User: The target is Doc, the death on curing toxin from Marinobacter: MKPWKVILTDAALTDLDAILETTLEEFGTLQLKRYTEQIERAIRELEEAGNLAPLLKQRPDIRPGIATYPLAREGKASPHQFYLKMENDAHNQSIIILRVLHQRMDPEAHL

The starting nanobody is: AVQLQASGGGFVQPGGSLRLSCAASGFTVRRYQMGWFRQAPGKEREFVSYIMFLVDNTYYEDSVKGRFTISRDNSKNTVYLQMNSLRAEDTATYYCAASRTVGPYEDYYQYWGQGTQVTVSS

Folding the sequences together gives this model.
Amino acid sequence: MKPWKVILTDAALTDLDAILETTLEEFGTLQLKRYTEQIERAIRELEEAGNLAPLLKQRPDIRPGIATYPLAREGKASPHQFYLKMENDAHNQSIIILRVLHQRMDPEAHL
Amino acid sequence: AVQLQASGGGFVQPGGSLRLSCAASGFTVRRYQMGWFRQAPGKEREFVSYIMFLVDNTYYEDSVKGRFTISRDNSKNTVYLQMNSLRAEDTATYYCAASRTVGPYEDYYQYWGQGTQVTVSS
């Protein structure tokens, strides 16, 4: 089975840059490494499972077609989540990560 | 205009080393998954290695793991492939490529360089 393409927008990459910079400054290189691994793991989970990813949550309350995917895992806290949309056509299955936001932020102000 | 220019190929004896460079313009290599592919005559182009956007997480095709190292210099907007312990079967045209999509699959990459020839022969 072909994995889903996980594509990050410029806005999502900018969000990640800021998060990683803050992580280094406030918590140091060990936590930066751990958080980078959490981010990579979340991306791989979406690539492998697509719309069946177990932590995926549809959020039509924000906007039709929007879903969230948390970075937190058991034993590895994170206040951030991916905001994403899914594209499924005859040739491709893609997940577009639109933003990476703190869970307390208003997503409509940032989407 | 997006351009990728691969260079650093050449003739080398088995066991030798080469360093390939891929200079990018029109986009920032930090913001893309950058990859190397290779194609020997009469064969399909195959994945060699990639380096993830933003972070230095890397992946290698099994036959090059431990011998090849991909790296990125964001200040020069350039990606490298250090190739050590070269073998005759590494002889190919090497291509660098850029993708916003995670993975080693050729069709994930939108931008491709011209390629640089690597020949390993005694």

Where do they meet?

Reply: The site spans the target's N-terminal loop and strand and two helical stretches, where hydrophobic Leu8, Leu13, Leu16 and Ile43 lie among acidic Asp10, Asp17 and Glu40. All structures and binding effects here are computed, not measured. Numbering is sequential along each chain, not an antibody scheme.

User: What does Phe53→Pro/Leu54→Asp do in the binder's CDR2?

Reply: It ranks lower than the start, which remains the incumbent, or best so far. The original pair covers target Leu8, Leu13, Leu16 and Ile43. No reliable pose emerges, but proline and a charged aspartate probably suit that hydrophobic patch poorly.

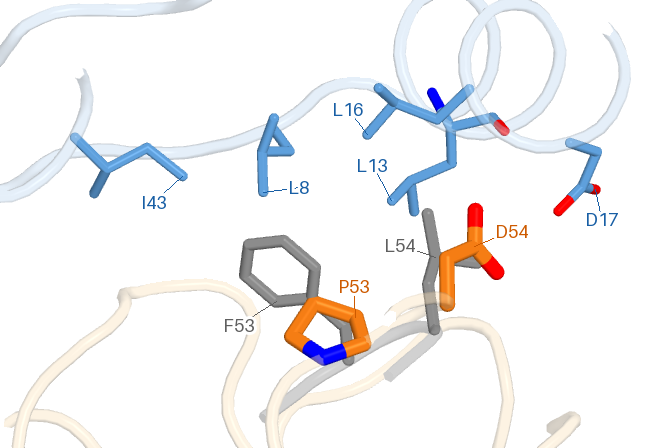
Phe53→Pro/Leu54→Asp near target Leu8, Leu13, Leu16 and Ile43, with old side chains gray, new ones orange and target residues blue. Only one of the repeated predictions is pictured each time, with dashes for its possible hydrogen bonds; the discussion ignores those that don't recur across predictions.

User: And Phe53→Leu/Val102→Ser?

Reply: This is predicted to be neutral, so the incumbent stays. Leucine keeps target Leu13 but loses Leu8 and Ile43, while serine in CDR3 trades packing against target Ile43 for a hydrogen bond to Glu47. The polar gain may offset the lost packing.

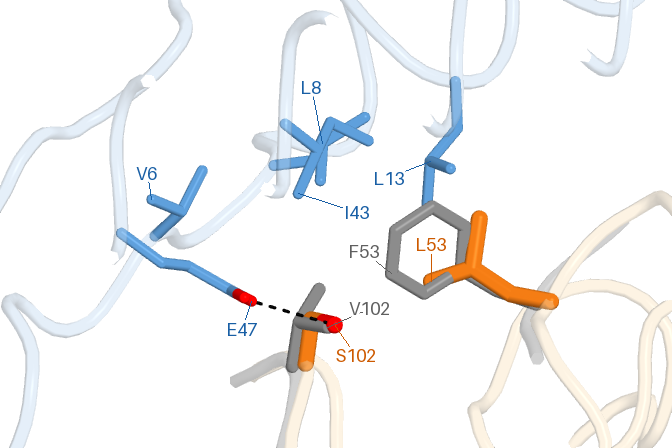
Phe53→Leu/Val102→Ser near target Leu8, Leu13, Ile43 and Glu47.

User: What about Phe53→Arg/Arg100→His?

Reply: It brings a large predicted loss. In the incumbent, Arg100 bonds to target Leu8's backbone and forms a salt bridge with Asp10. The candidate's pose is uncertain, but histidine may lose both links, while the new arginine would put charge among hydrophobic residues.

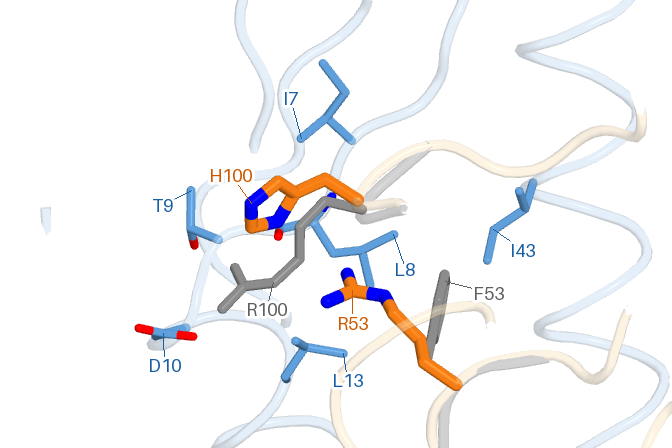
Phe53→Arg/Arg100→His laid onto the earlier pose, near target Leu8, Asp10, Leu13 and Ile43.

User: How does Asn57→Arg/Arg100→Lys fare?

Reply: It ranks about level and is not kept. Binder Arg57 forms salt bridges with target Glu37 and Glu40, replacing a hydrogen bond to Glu40. Lysine still pairs with target Asp10 but gives up Leu8's backbone and Leu13, so the effects may cancel.

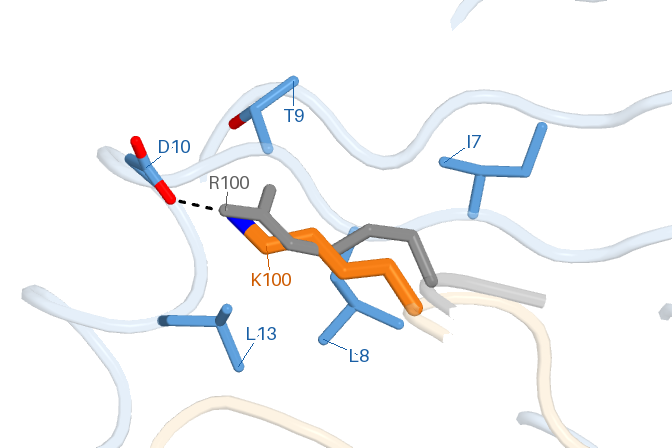
Arg100→Lys near target Leu8, Asp10 and Leu13.

User: And Arg31→Lys/Gly103→Tyr?

Reply: This candidate underperforms badly in silico. Arg31, in CDR1, engages target Asp10's backbone, Leu13, Thr14 and Asp17, a network lysine probably cannot reproduce. Tyrosine adds bulk where glycine only grazes target Glu47. Without a dependable pose, either replacement could be responsible.

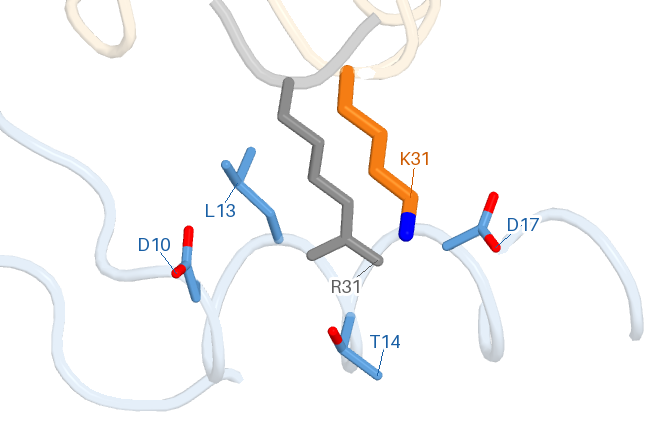
Arg31→Lys near target Asp10, Leu13, Thr14 and Asp17.

User: What about Arg31→Lys/Asp107→Lys?

Reply: It is predicted to be deleterious. Besides altering the same arginine, it reverses the CDR3 charge that pairs with target Lys2. Repulsion is plausible, though the candidate cannot be placed with confidence.

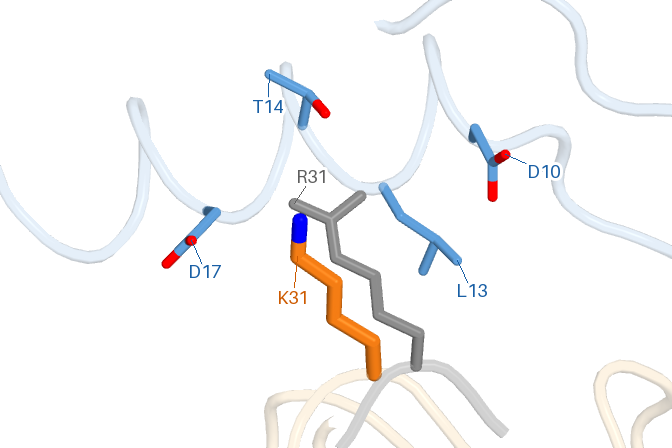
Arg31→Lys beside target Asp10, Leu13, Thr14 and Asp17.

User: What does Leu54→Ile/Thr101→Ala do?

Reply: It gives a predicted gain and becomes the incumbent. Isoleucine keeps target Leu13 and Leu16 and adds Asp17, while alanine still rests against target Lys5. Binder Asn57 gains a bond to target Thr36's backbone, although binder Tyr59 loses its bonds to target Glu40 and Arg44. Isoleucine's branching may fit better, but neither replacement is tested alone.

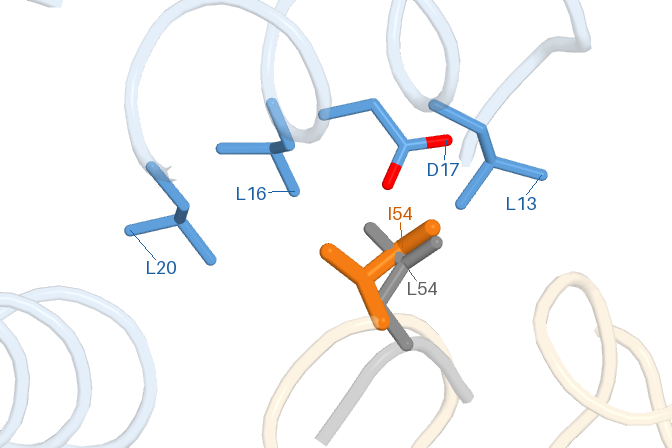
Leu54→Ile near target Leu13, Leu16, Asp17 and Leu20.

User: And Met52→Ser/Val55→Ile in CDR2?

Reply: This ranks lower than the new incumbent. Isoleucine adds target Glu40 to its Thr36 contact, but serine loses methionine's packing against Glu40. Hydrogen bonds to target Arg44 and Thr36 also disappear, and these losses may outweigh the addition.

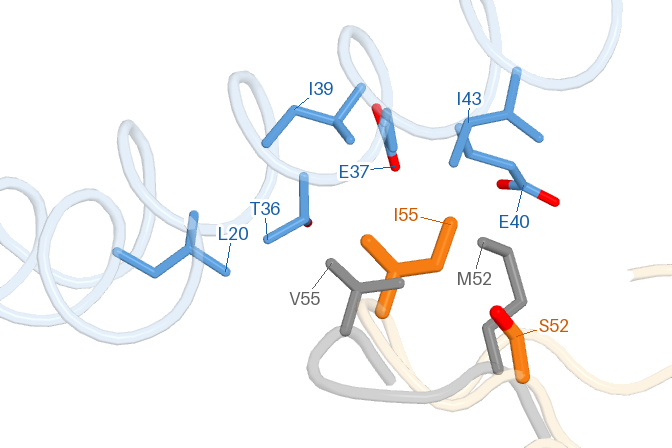
Met52→Ser/Val55→Ile near target Thr36, Glu40 and Ile43.

User: How does Arg30→Lys/Gly103→Pro fare?

Reply: It underperforms in silico. Lysine preserves CDR1's salt bridge to target Asp17, and proline meets target Glu47. The bond to target Thr36's backbone goes, but other contacts form, so the contacts do not clearly explain the result.

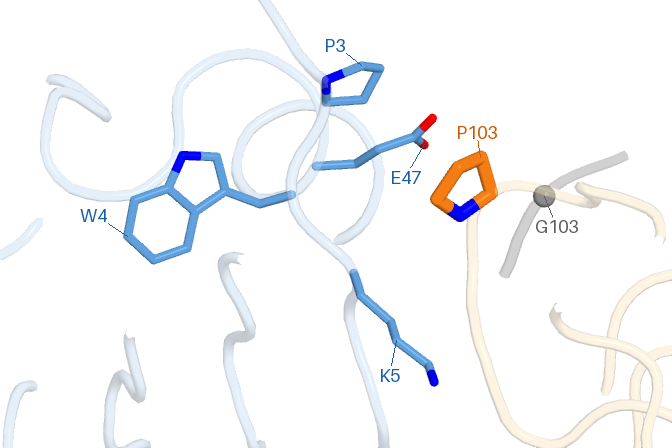
Gly103→Pro near target Pro3, Trp4, Lys5 and Glu47.

User: What about Arg31→His/Ala101→Phe?

Reply: The result is a predicted loss. Histidine hydrogen-bonds to target Asp17 but lacks arginine's salt bridge and its bonds to Asp10 and Thr14. Phenylalanine reaches target Ile7, while a backbone bond to target Val6 vanishes. The extra packing apparently cannot compensate.

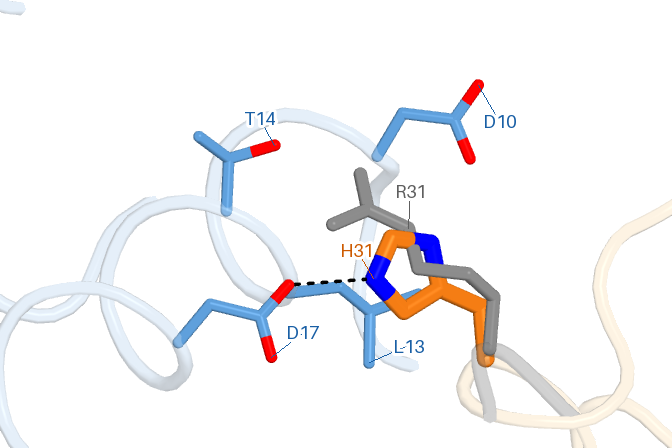
Arg31→His near target Asp10, Leu13, Thr14 and Asp17.

User: And Arg31→Asp/Tyr50→Phe?

Reply: That ranks far lower. Aspartate merely brushes target Leu13, abandoning arginine's network and bringing negative charge to an acidic area. Phenylalanine lacks the hydroxyl that binder Tyr50 offers target Arg44. Both changes could contribute.

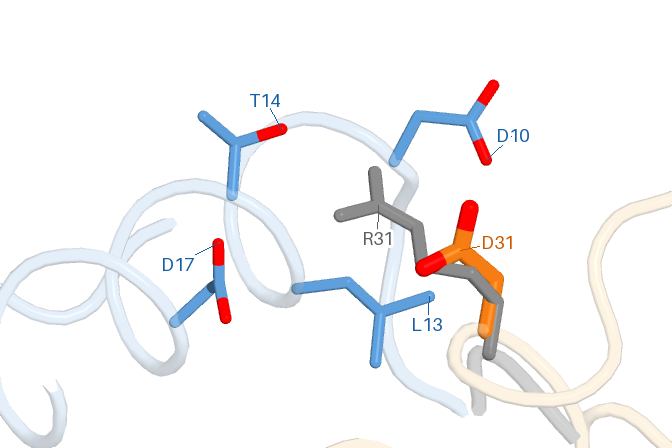
Arg31→Asp near target Asp10, Leu13, Thr14 and Asp17.

User: What about Val55→Asn/Val102→Ser?

Reply: It outperforms the incumbent in silico and takes its place. Asparagine keeps target Thr36 and hydrogen-bonds to Glu40. Binder Ile54 leaves target Leu16 for Thr36 and Ile39, and binder Asn57 bonds to target Glu37. Serine loses valine's packing and its backbone bond to target Val6, so the benefit plausibly comes from CDR2 fitting the acidic helix, though that is not isolated.

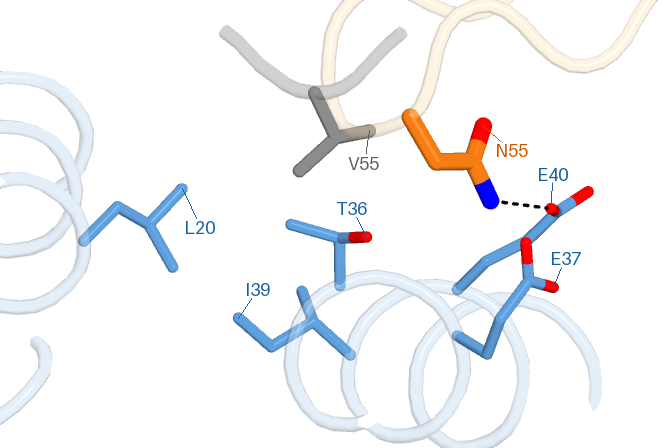
Val55→Asn near target Thr36, Glu37, Ile39 and Glu40.

User: How does Phe53→Pro/Gln110→Asp fare?

Reply: It is predicted to be strongly deleterious. The incumbent's Phe53 covers target Leu8, Leu13 and Leu16, whereas proline reaches only Leu13. Binder position 110 makes no lasting contact either way, which points toward lost packing without excluding an effect of the added charge.

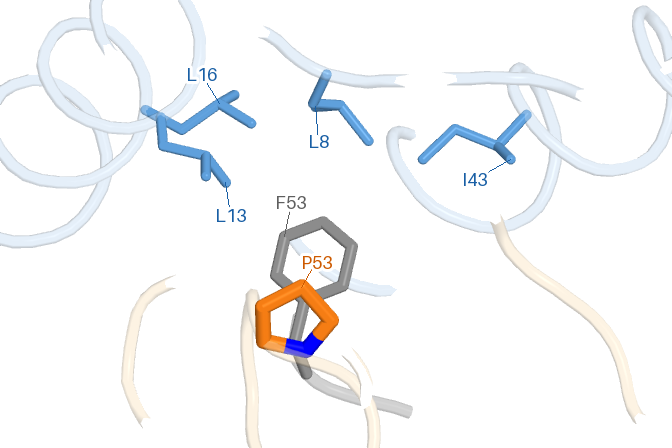
Phe53→Pro near target Leu8, Leu13, Leu16 and Ile43.

User: And Asn57→Ser/Tyr105→Arg?

Reply: A large predicted loss follows. Serine keeps the bond to target Glu40 but not Glu37. In CDR3, tyrosine's packing against target Pro3 gives way to a positive charge near target Lys2, whose salt bridge with binder Asp107 breaks. Repulsion probably contributes.

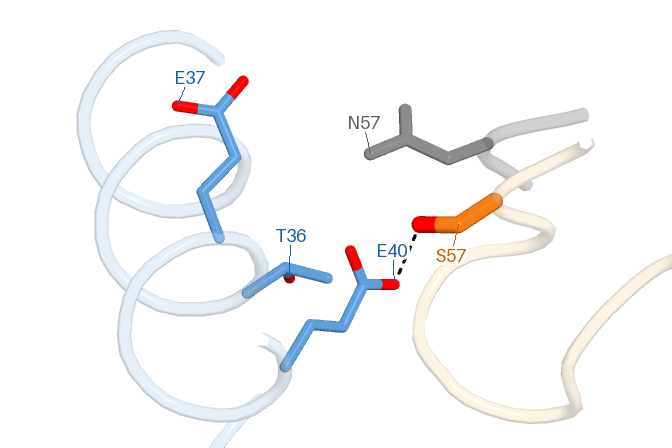
Asn57→Ser near target Thr36, Glu37 and Glu40.

User: What does Phe53→Pro/Tyr105→Arg do?

Reply: It ranks far lower. Proline has no stable hold on the target's leucines, and arginine again approaches target Lys2, which loses its salt bridge. Binder Arg100 also releases target Leu8's backbone, suggesting damage across the site.

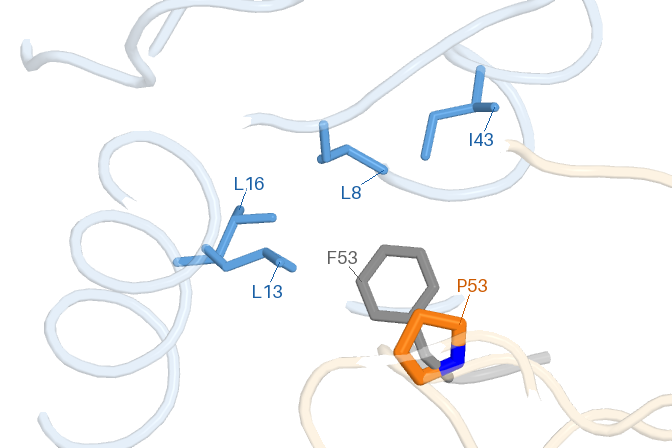
Phe53→Pro beside target Leu8, Leu13, Leu16 and Ile43.

User: What about Val29→Ser/Phe53→Pro?

Reply: This candidate underperforms in silico. Binder position 29 has no persistent target contact before or after, and proline again leaves the target's leucines. The missing aromatic ring is the likelier cause, although serine could alter CDR1's shape.

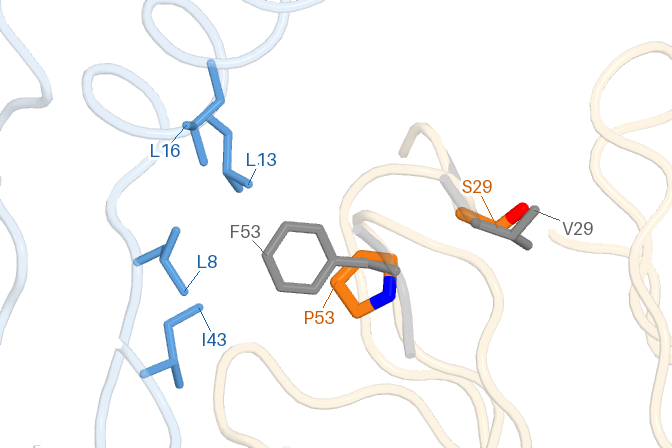
Val29→Ser/Phe53→Pro with target Leu8, Leu13, Leu16 and Ile43.

User: And Asn55→Tyr/Tyr108→Glu?

Reply: The predicted loss is large. The new tyrosine lies against target Leu32 and Thr36 but forfeits the Glu40 bond, and binder Asn57 loses target Glu37. Glutamate in CDR3 still touches target Lys5. The disrupted polar network may matter, as may removing binder Tyr108's ring.

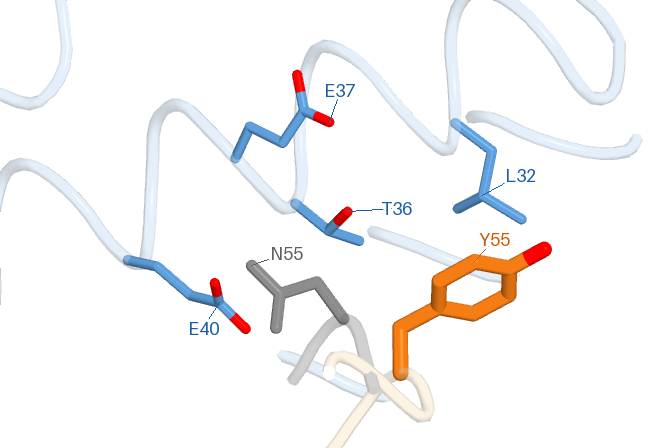
Asn55→Tyr near target Leu32, Thr36, Glu37 and Glu40.

User: How does Phe53→Pro/Asn57→Ser fare?

Reply: It ranks lower. Proline retains only target Leu13, and serine only target Glu40. Binder Asn55 switches its hydrogen bond from target Glu40 to Thr36, a rearrangement that apparently does not make up for the losses.

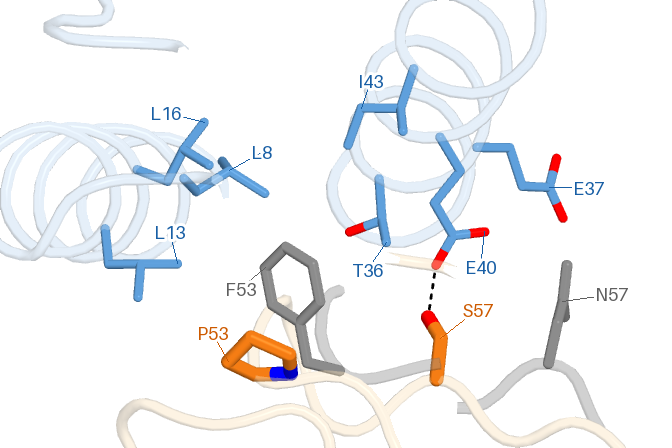
Phe53→Pro/Asn57→Ser near target Leu8, Leu13, Leu16, Glu37 and Glu40.

User: Which design is best overall?

Reply: The incumbent carrying Leu54→Ile/Val55→Asn/Thr101→Ala/Val102→Ser ranks far higher than the start, with a confidently predicted interface: AVQLQASGGGFVQPGGSLRLSCAASGFTVRRYQMGWFRQAPGKEREFVSYIMFINDNTYYEDSVKGRFTISRDNSKNTVYLQMNSLRAEDTATYYCAASRASGPYEDYYQYWGQGTQVTVSS

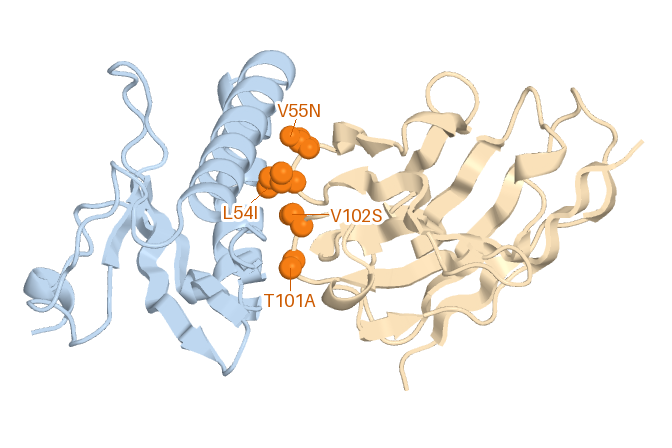
The final complex, with the target pale blue, the binder pale orange and replaced side chains as orange spheres.

User: What does this target want from a binder?

Reply: The predictions favor a hydrophobic center with polar edges, though paired replacements leave individual roles inferred. Centrally, they favor aromatic Phe53 against the target's leucines and branched Ile54 against target Thr36 and Ile39.

Around that, binder Arg30, Arg31 and Arg100 supply positive charge for target Asp17 and Asp10. Binder Asn55, Asn57 and Tyr59 donate hydrogen bonds to the target's Glu37 and Glu40 patch, with binder Met52 packing alongside and Tyr50 bonding to target Arg44. At the target's basic N-terminus, the predictions favor keeping binder Tyr105, acidic Asp107 and Tyr108, with a small residue at 101.

They disfavor binders that replace Arg31, put proline or charge in the hydrophobic center, or bring positive charge near target Lys2. Candidates with bulkier residues at binder positions 55 or 103 also rank lower, so added packing alone does not assure a predicted gain.